# Redesigning an Antibody Surface Against Thioredoxin

The target was thioredoxin from Annandia, a small redox protein whose active-site motif includes W35 and C36.

Target sequence: MSKKNKNIINVENDNIDIILKKSNKLILLDFWASWCNPCKIQLSIIEEIYIEYYKKIEIYKINIDYNKNTVLKYNIKSIPTIFFFKCKKLLYKTNGIKNKKDLCNLINKFSEF

The binder was an antibody Fv, one heavy-chain and one light-chain variable domain.

Starting design: VH: QVQLVQSGAEVKKPGSSVKVSCKASGGTFSKGLVSWVRQAPGQGLEWMGWIFPNVGAPNYAQKFQGRVIITADESSNTAYMELNSLKSEDTAVYYCAKGIGDGIDPNVISFMASFSIWGQGTMVTVSS VL: DIVLTQTPLSLPVSLGDQASISCRSSQSLFDSDDDTDLHWYLQKPGQSPKLLIYKVSNRYSGVPDRFSGSGSGTDFTLKISRVEAEDLGVYFCSQAYSYILITFGAGTKLELK

All structures and binding effects described here were computed, not measured. Residues are numbered sequentially along each chain, not by an antibody scheme.

The starting design straddled the active-site face of thioredoxin. On the heavy-chain side, F52 and V55 in CDR-H2 packed against target W35, and N59 hydrogen-bonded to target K68. In CDR-H3, I109 packed on W35, C36 and P38, F111 covered W35 and the I64 and K77–I79 loops, and V108 rested on G96. N107, I109 and F111 also paired backbone to backbone with I97, I79 and K77.

The light-chain side was more polar. Acidic residues in CDR-L1 faced target lysines: D31 and D37 formed salt bridges with K77, and D33 formed one with K93. In CDR-L3, Y97, S98, Y99 and I100 lay over the N75–I76 loop, I64 and the helix carrying K68, V71 and L72.

Each mutant below was built on the current lead, meaning the design with the best predicted binding so far. Before reading on from each heading, try to guess the result.

## 1. Heavy-chain I104V with light-chain A96R

Adding heavy-chain I104V/light-chain A96R to the starting design was predicted to make binding tighter, so both mutations were carried forward. Position 104, in CDR-H3, had no steady target contact before or after. Position 96, in CDR-L3, went from no contact to packing on target K77. Since R96 and K77 are both positively charged, any benefit probably came from the long side chain's added contact, not from charge. Nearby, light-chain Y99 gained a hydrogen bond to K68 and backbone pairing with I76, while heavy-chain F111 lost its packing on I64. The two mutations were not tested apart.

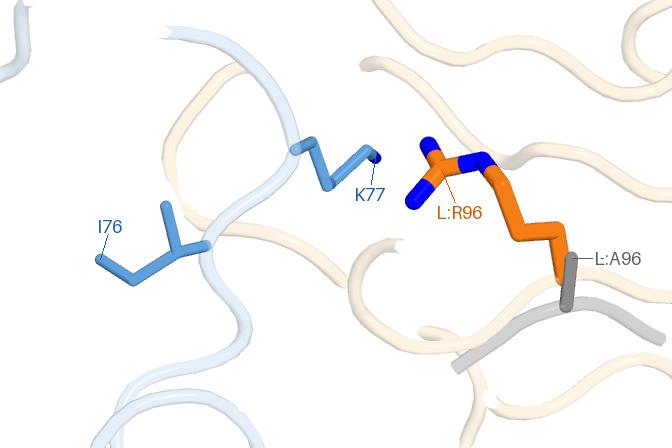
Light-chain A96R, with the old side chain in gray, the new one in orange and target residues I76 and K77 in blue. Dashes in these pictures mark polar contacts in a single prediction; some don't hold up in repeat predictions, and the text doesn't count them.

## 2. Heavy-chain I109V with light-chain R96E/Y99L

Heavy-chain I109V/light-chain R96E/Y99L likely made the antibody a looser binder than the current lead, which was kept. In CDR-H3, I109 had packed on target W35, C36 and P38; V109 reached only P38, though its backbone pairing with I79 survived. In CDR-L3, E96 lost the contact with K77 despite its opposite charge. L99 kept packing on I64 but gave up V71 and the hydrogen bonds Y99 had made. Smaller or less polar side chains probably left contacts unreplaced, but the share of each mutation is unknown.

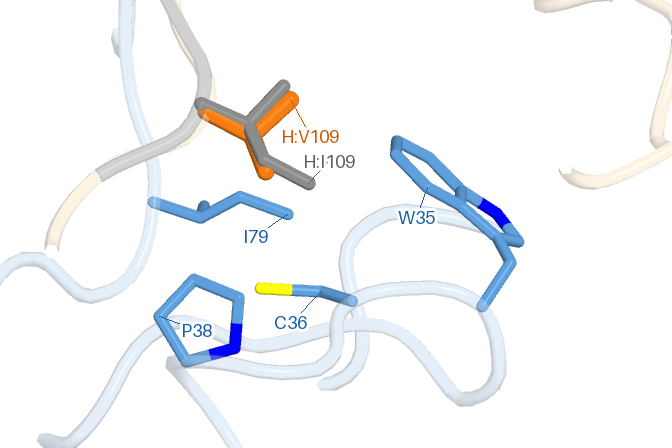
Heavy-chain I109V beside target residues W35, C36, P38 and I79.

## 3. Heavy-chain K31N/V108G with light-chain Y97F

It was binding to the target that was assessed for the heavy-chain K31N/V108G, light-chain Y97F mutant; by prediction, it bound less strongly than the current lead, which stayed in place. Position 31, in CDR-H1, touched nothing steadily in either form. In CDR-H3, V108 had packed on target G96, whereas G108 only grazed P38, I79 and P80. In CDR-L3, F97 still packed on N75, as Y97 had. The likeliest weakness was the loss of a nonpolar side chain at 108, accompanied by lost packing from I109 on P38 and from F111 on I79.

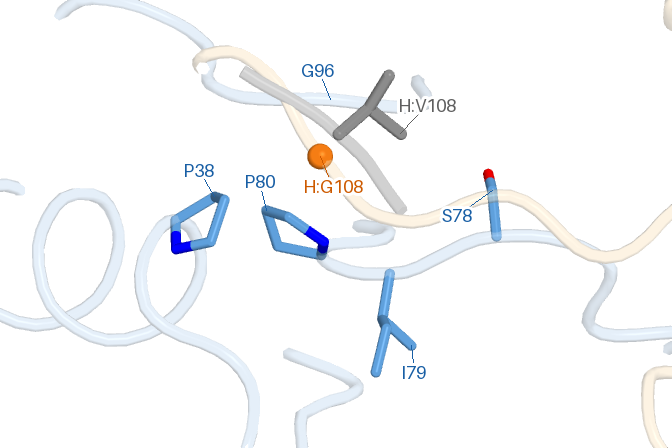
Heavy-chain V108G beside target residues P38, S78, I79, P80 and G96.

## 4. Heavy-chain V108G/S110N

Adding heavy-chain V108G/S110N to the current lead was predicted to make binding weaker, and neither mutation was kept. Both sit in CDR-H3. Once more, G108 lost the packing on target G96 and made only slight contact with P38, I79 and P80. At 110, S and N alike made only slight contact with K77 and S78, so the larger polar side chain brought no visible gain. Glycine's lack of a side chain offers a plausible reason for the result, though S110N was never tested alone.

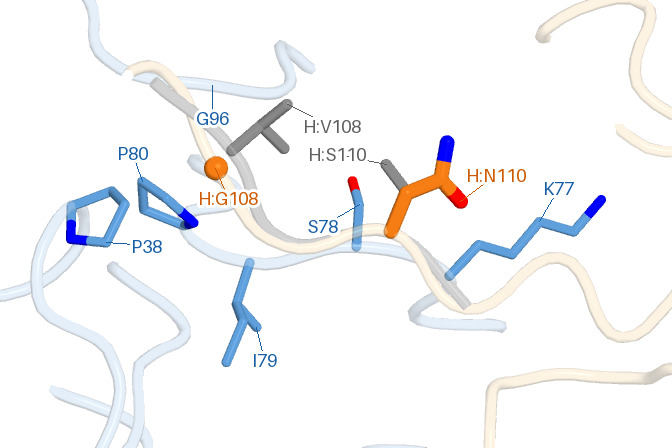
Heavy-chain V108G and S110N beside target residues P38, K77, S78, I79, P80 and G96.

## 5. Heavy-chain V55F with light-chain D37Q

Heavy-chain V55F/light-chain D37Q likely made the antibody a looser binder than the current lead, and the lead did not change. In CDR-H2, V55 packed on target W35; F55 kept that contact and added N37. In CDR-L1, D37 had held a salt bridge with K77, and Q37 made no steady contact at all. Glutamine is neutral, so it could not replace that charge pairing, and this loss may have outweighed the extra aromatic packing. Light-chain D31 also stopped packing on K77.

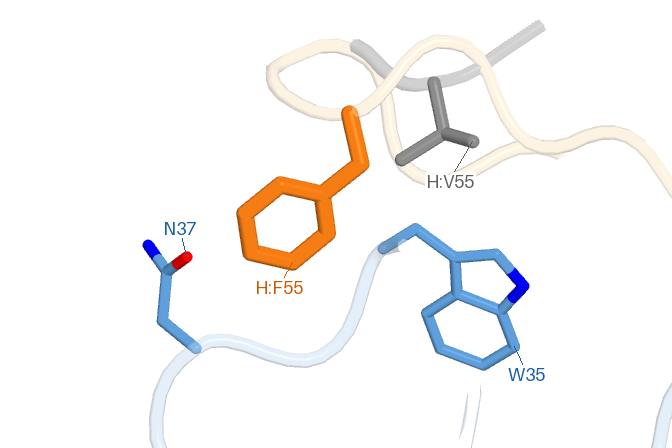
Heavy-chain V55F beside target residues W35 and N37.

## 6. Heavy-chain D105T with light-chain I102L

It was binding to the target that was assessed for the heavy-chain D105T, light-chain I102L mutant; it was predicted to bind about as strongly as the current lead, so neither mutation was adopted. In CDR-H3, D105 and T105 both lay at the margin, with only a slight touch on target P38. In CDR-L3, neither I102 nor L102 had a steady contact. Positions this far from the target probably have little direct influence. Packing by heavy-chain F52 on W35 and by light-chain D31 on K77 was lost, without a clear predicted cost.

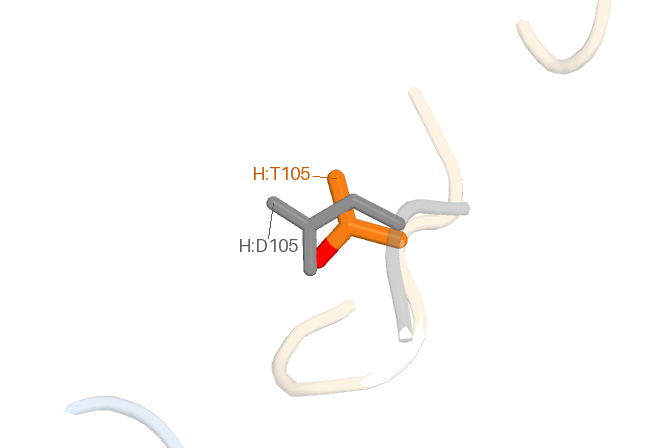
Heavy-chain D105T, with no target residue close enough to be drawn.

## 7. Heavy-chain G32S with light-chain Y99V

Adding heavy-chain G32S/light-chain Y99V to the current lead was predicted to make binding weaker, and the lead was retained. Position 32, in CDR-H1, made no steady contact as G or S. Y99, in CDR-L3, did a great deal: it packed on target I64 and V71, and its side chain hydrogen-bonded to K68 and to the backbone of I64. V99 kept the backbone pairing with I76 and packed on K77, but lost the rest. Valine is small and has no polar group, which probably explains much of the drop.

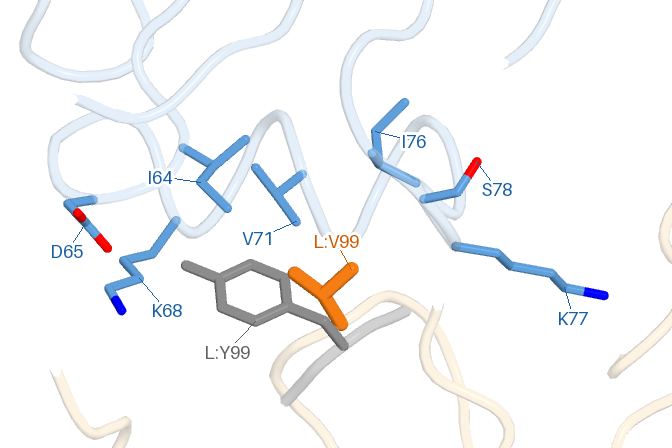
Light-chain Y99V beside target residues I64, D65, K68, V71, I76, K77 and S78.

## 8. Light-chain D31Q/D33Q

Light-chain D31Q/D33Q likely made the antibody a looser binder than the current lead, which was left unchanged. Both residues sit in CDR-L1, where D31 formed a salt bridge with target K77 and D33 one with K93. Q31 turned to pack on N75, and Q33 barely reached K93. Neighboring D34 did pick up a salt bridge with K93, evidently not enough to compensate. The simplest inference is that neutral glutamines gave up attraction to a lysine-rich surface.

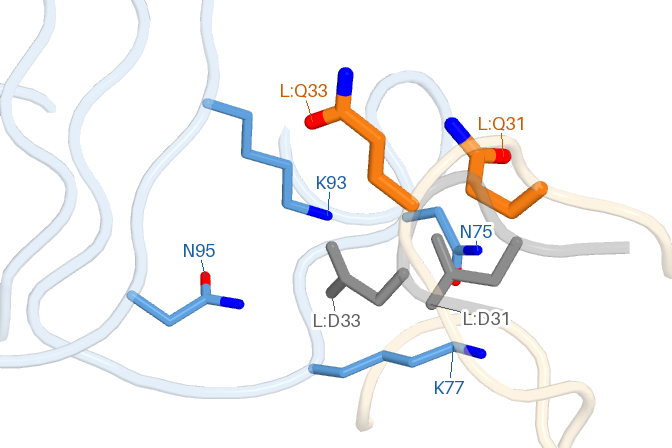
Light-chain D31Q and D33Q beside target residues N75, K77, K93 and N95.

## 9. Heavy-chain I109T with light-chain D31E/Y97W

It was binding to the target that was assessed for the heavy-chain I109T, light-chain D31E/Y97W mutant; by prediction, it bound less strongly than the current lead, and none of the mutations was kept. In CDR-H3, T109 kept its backbone pairing with target I79 but lost all the packing of I109 on W35, C36 and P38. In CDR-L1, E31 kept the negative charge yet not the salt bridge with K77. In CDR-L3, W97 gained contact with L72, including a hydrogen bond to its backbone, and still packed on N75. Threonine is more polar than isoleucine, a poorer match for a greasy patch, which may have offset the gains at 97.

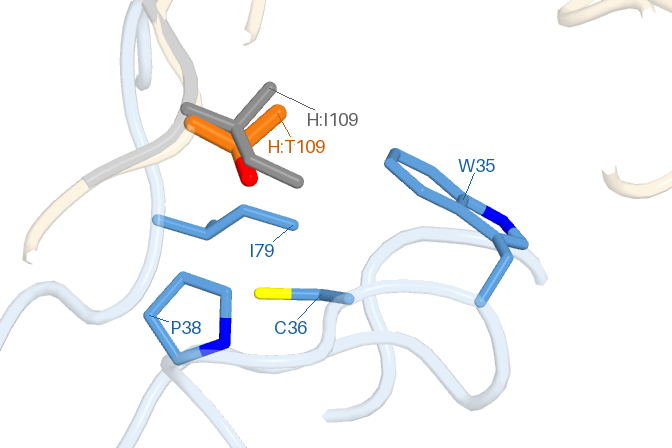
Heavy-chain I109T beside target residues W35, C36, P38 and I79.

## 10. Heavy-chain P106N with light-chain D31Y/D37W

Adding heavy-chain P106N/light-chain D31Y/D37W to the current lead was predicted to make binding weaker, so the lead stood. Position 106, in CDR-H3, only brushed target P38 and I97 in both forms. In CDR-L1, Y31 packed on Y74 and N75, and W37 packed on K77, but the salt bridges D31 and D37 had made with K77 were gone. The aromatic contacts probably did not repay two lost negative charges. Light-chain R96 also lost its packing on K77.

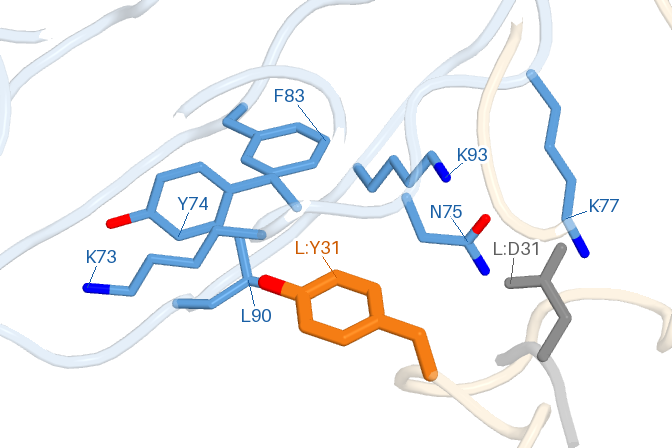
Light-chain D31Y beside target residues K73, Y74, N75, K77, F83, L90 and K93.

## 11. Light-chain D31K/D33E/Y99K

Light-chain D31K/D33E/Y99K likely made the antibody a far looser binder than the current lead, and all three mutations were dropped. The model could not place this mutant reliably on the target, so its new contacts cannot be read. What was at stake is known: the D31 salt bridge with target K77, the D33 salt bridge with K93, and the packing and hydrogen bonds of Y99 around I64, K68, V71 and I76. E33 preserved a negative charge, but K31 and K99 put positive charges near target lysines, where repulsion is a reasonable suspicion.

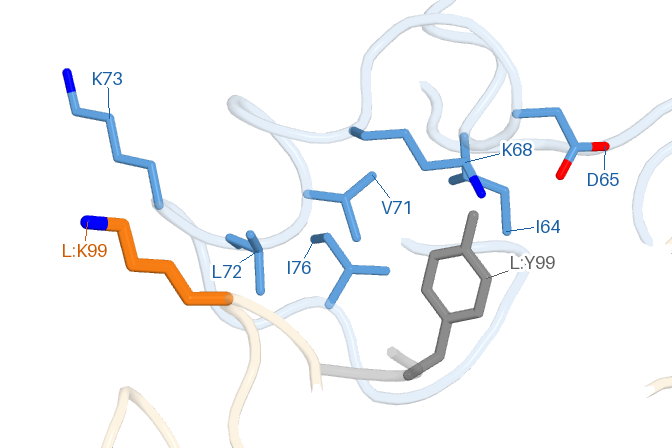
Light-chain Y99K, laid onto the earlier design's pose, beside target residues I64, D65, K68, V71, L72, K73 and I76.

## 12. Light-chain R96L/Y97F/Y99I

It was binding to the target that was assessed for the light-chain R96L/Y97F/Y99I mutant; it was predicted to bind far more strongly than the current lead, and it became the new lead with all three mutations. They lie together in CDR-L3. L96 still packed on target K77, now without a like charge. F97 lost its side-chain packing on N75, but its backbone hydrogen-bonded there. I99 packed on I64 and K77 and kept its backbone pairing with I76, though the hydrogen bonds of the Y99 side chain disappeared. Elsewhere, light-chain L29 and F30 gained packing on N75 and Y74, while heavy-chain F111 lost its packing on W35, K77 and S78. A more nonpolar CDR-L3 may suit this surface, but credit belongs to the trio, not to any one member.

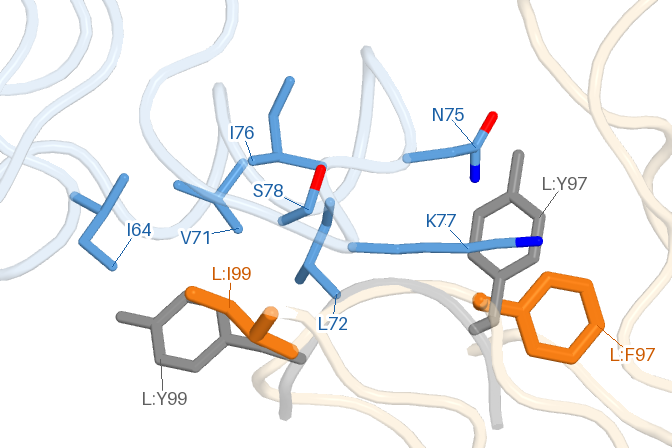
Light-chain Y99I and Y97F beside target residues I64, V71, L72, N75, I76, K77 and S78.

## 13. Heavy-chain V108G/S110N, on the new lead

Adding heavy-chain V108G/S110N to the current lead was predicted to make binding weaker, and the lead was kept. This CDR-H3 pair had been tried before, on the earlier lead. G108 again traded packing on target G96 for faint contact with P38, I79 and P80, while N110 packed on S78 just as S110 did. Packing by N107 on I97 and by I109 on P38 also vanished. With contact at 110 preserved, the missing side chain at 108 is the likelier cause.

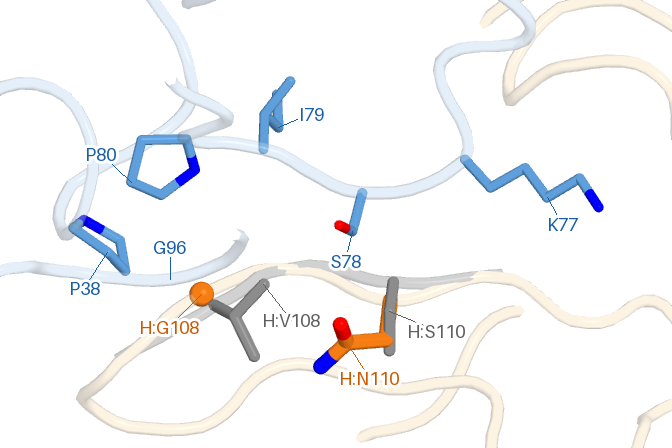
Heavy-chain V108G and S110N beside target residues P38, K77, S78, I79, P80 and G96.

## 14. Light-chain T36I/L96R/I99V

Light-chain T36I/L96R/I99V likely made the antibody a far looser binder than the current lead, and none of it was carried forward. In CDR-L1, I36 added only a light touch on target K77. In CDR-L3, R96 still packed on K77 and gained a hydrogen bond to its backbone, while V99 kept K77 and the backbone pairing with I76 but lost I64. Light-chain L29, F30 and D34 also lost contacts with N75, F85 and K93. Returning a positive charge beside K77 may have hurt, although the contacts alone do not account for so large a drop.

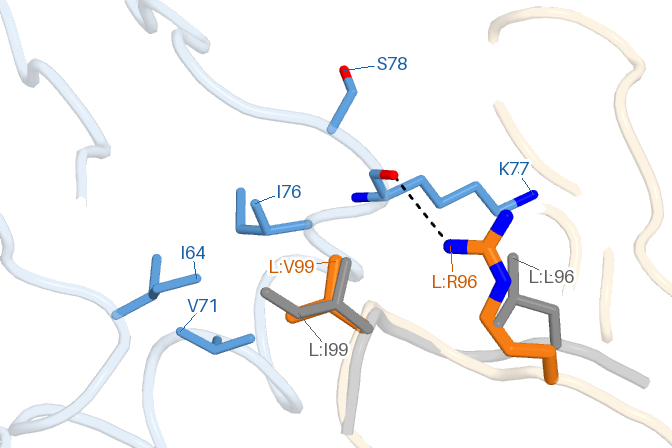
Light-chain I99V and L96R beside target residues I64, V71, I76, K77 and S78.

## 15. Heavy-chain V108G with light-chain L96R

It was binding to the target that was assessed for the heavy-chain V108G, light-chain L96R mutant; by prediction, it bound far less strongly than the current lead, which remained unchanged. In CDR-H3, G108 lost the packing on target G96 as before. In CDR-L3, R96 again packed on K77 and hydrogen-bonded to its backbone. Heavy-chain F111 lost its backbone pairing with K77, and light-chain F30 its packing on F85. Loss of nonpolar surface at 108 and like charges at 96 could both have contributed; the mutant cannot separate them.

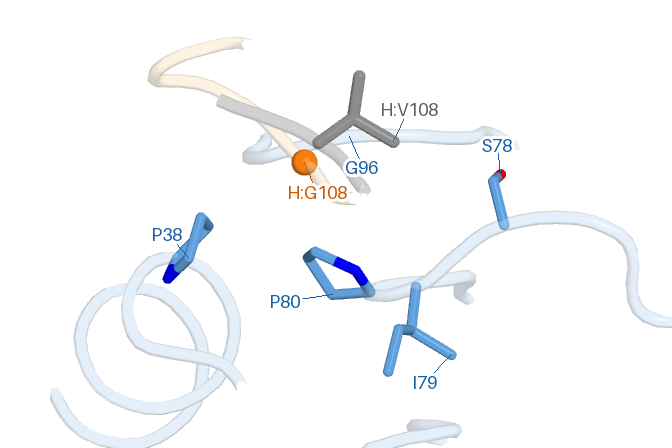
Heavy-chain V108G beside target residues P38, S78, I79, P80 and G96.

## The best design

The overall best was the light-chain R96L/Y97F/Y99I mutant. Relative to the starting design it carried heavy-chain I104V and light-chain A96L, Y97F and Y99I, and it was predicted to bind far more strongly.

Final design: VH: QVQLVQSGAEVKKPGSSVKVSCKASGGTFSKGLVSWVRQAPGQGLEWMGWIFPNVGAPNYAQKFQGRVIITADESSNTAYMELNSLKSEDTAVYYCAKGIGDGVDPNVISFMASFSIWGQGTMVTVSS VL: DIVLTQTPLSLPVSLGDQASISCRSSQSLFDSDDDTDLHWYLQKPGQSPKLLIYKVSNRYSGVPDRFSGSGSGTDFTLKISRVEAEDLGVYFCSQLFSIILITFGAGTKLELK

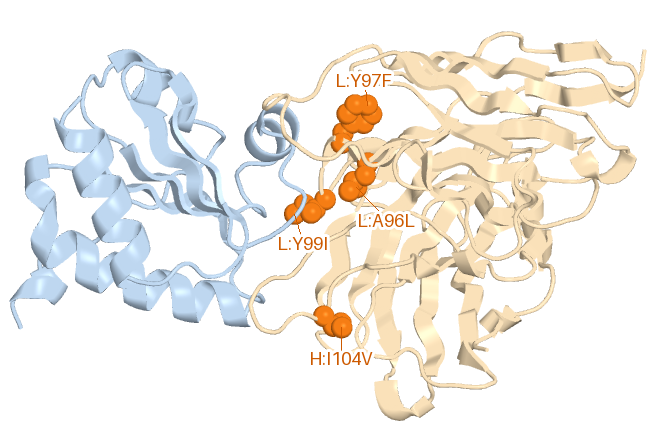
The whole final complex, with the target in pale blue, the binder in pale orange and the side chains that differ from the start as orange spheres.

## What this target wants from a binder

On the heavy-chain side, the predictions favor a nonpolar CDR-H3 tip. I109 covers target W35, C36 and P38, and both V and T there came with weaker predicted binding. V108 rests on G96, and every mutant with G108 was predicted to be weaker. Each was tested with other changes, so these are strong hints, not proofs.

In light-chain CDR-L1, the predictions favor keeping acidic residues opposite target K77 and K93. Every mutant that altered D31, D33 or D37 fell behind, even where E kept the charge. The partners can shift, however: in the final design D37 pairs with K77 and D34 with K93, while D31 packs on L90.

In light-chain CDR-L3, the best prediction paired L96, F97 and I99, a nonpolar set over I64, N75, I76 and K77. Context matters here. R96 arrived with an improvement when Y99 was present, yet both mutants restoring it beside F97 fell far behind. At 99, V was never part of an improvement, and K came with a very large predicted loss. F97 also appeared in a weaker mutant, so it is no guarantee by itself.

The advice, then, is to fill the W35 patch with nonpolar side chains, meet the lysines with acids, and avoid glycine at 108 or added positive charge near K77 in the final context.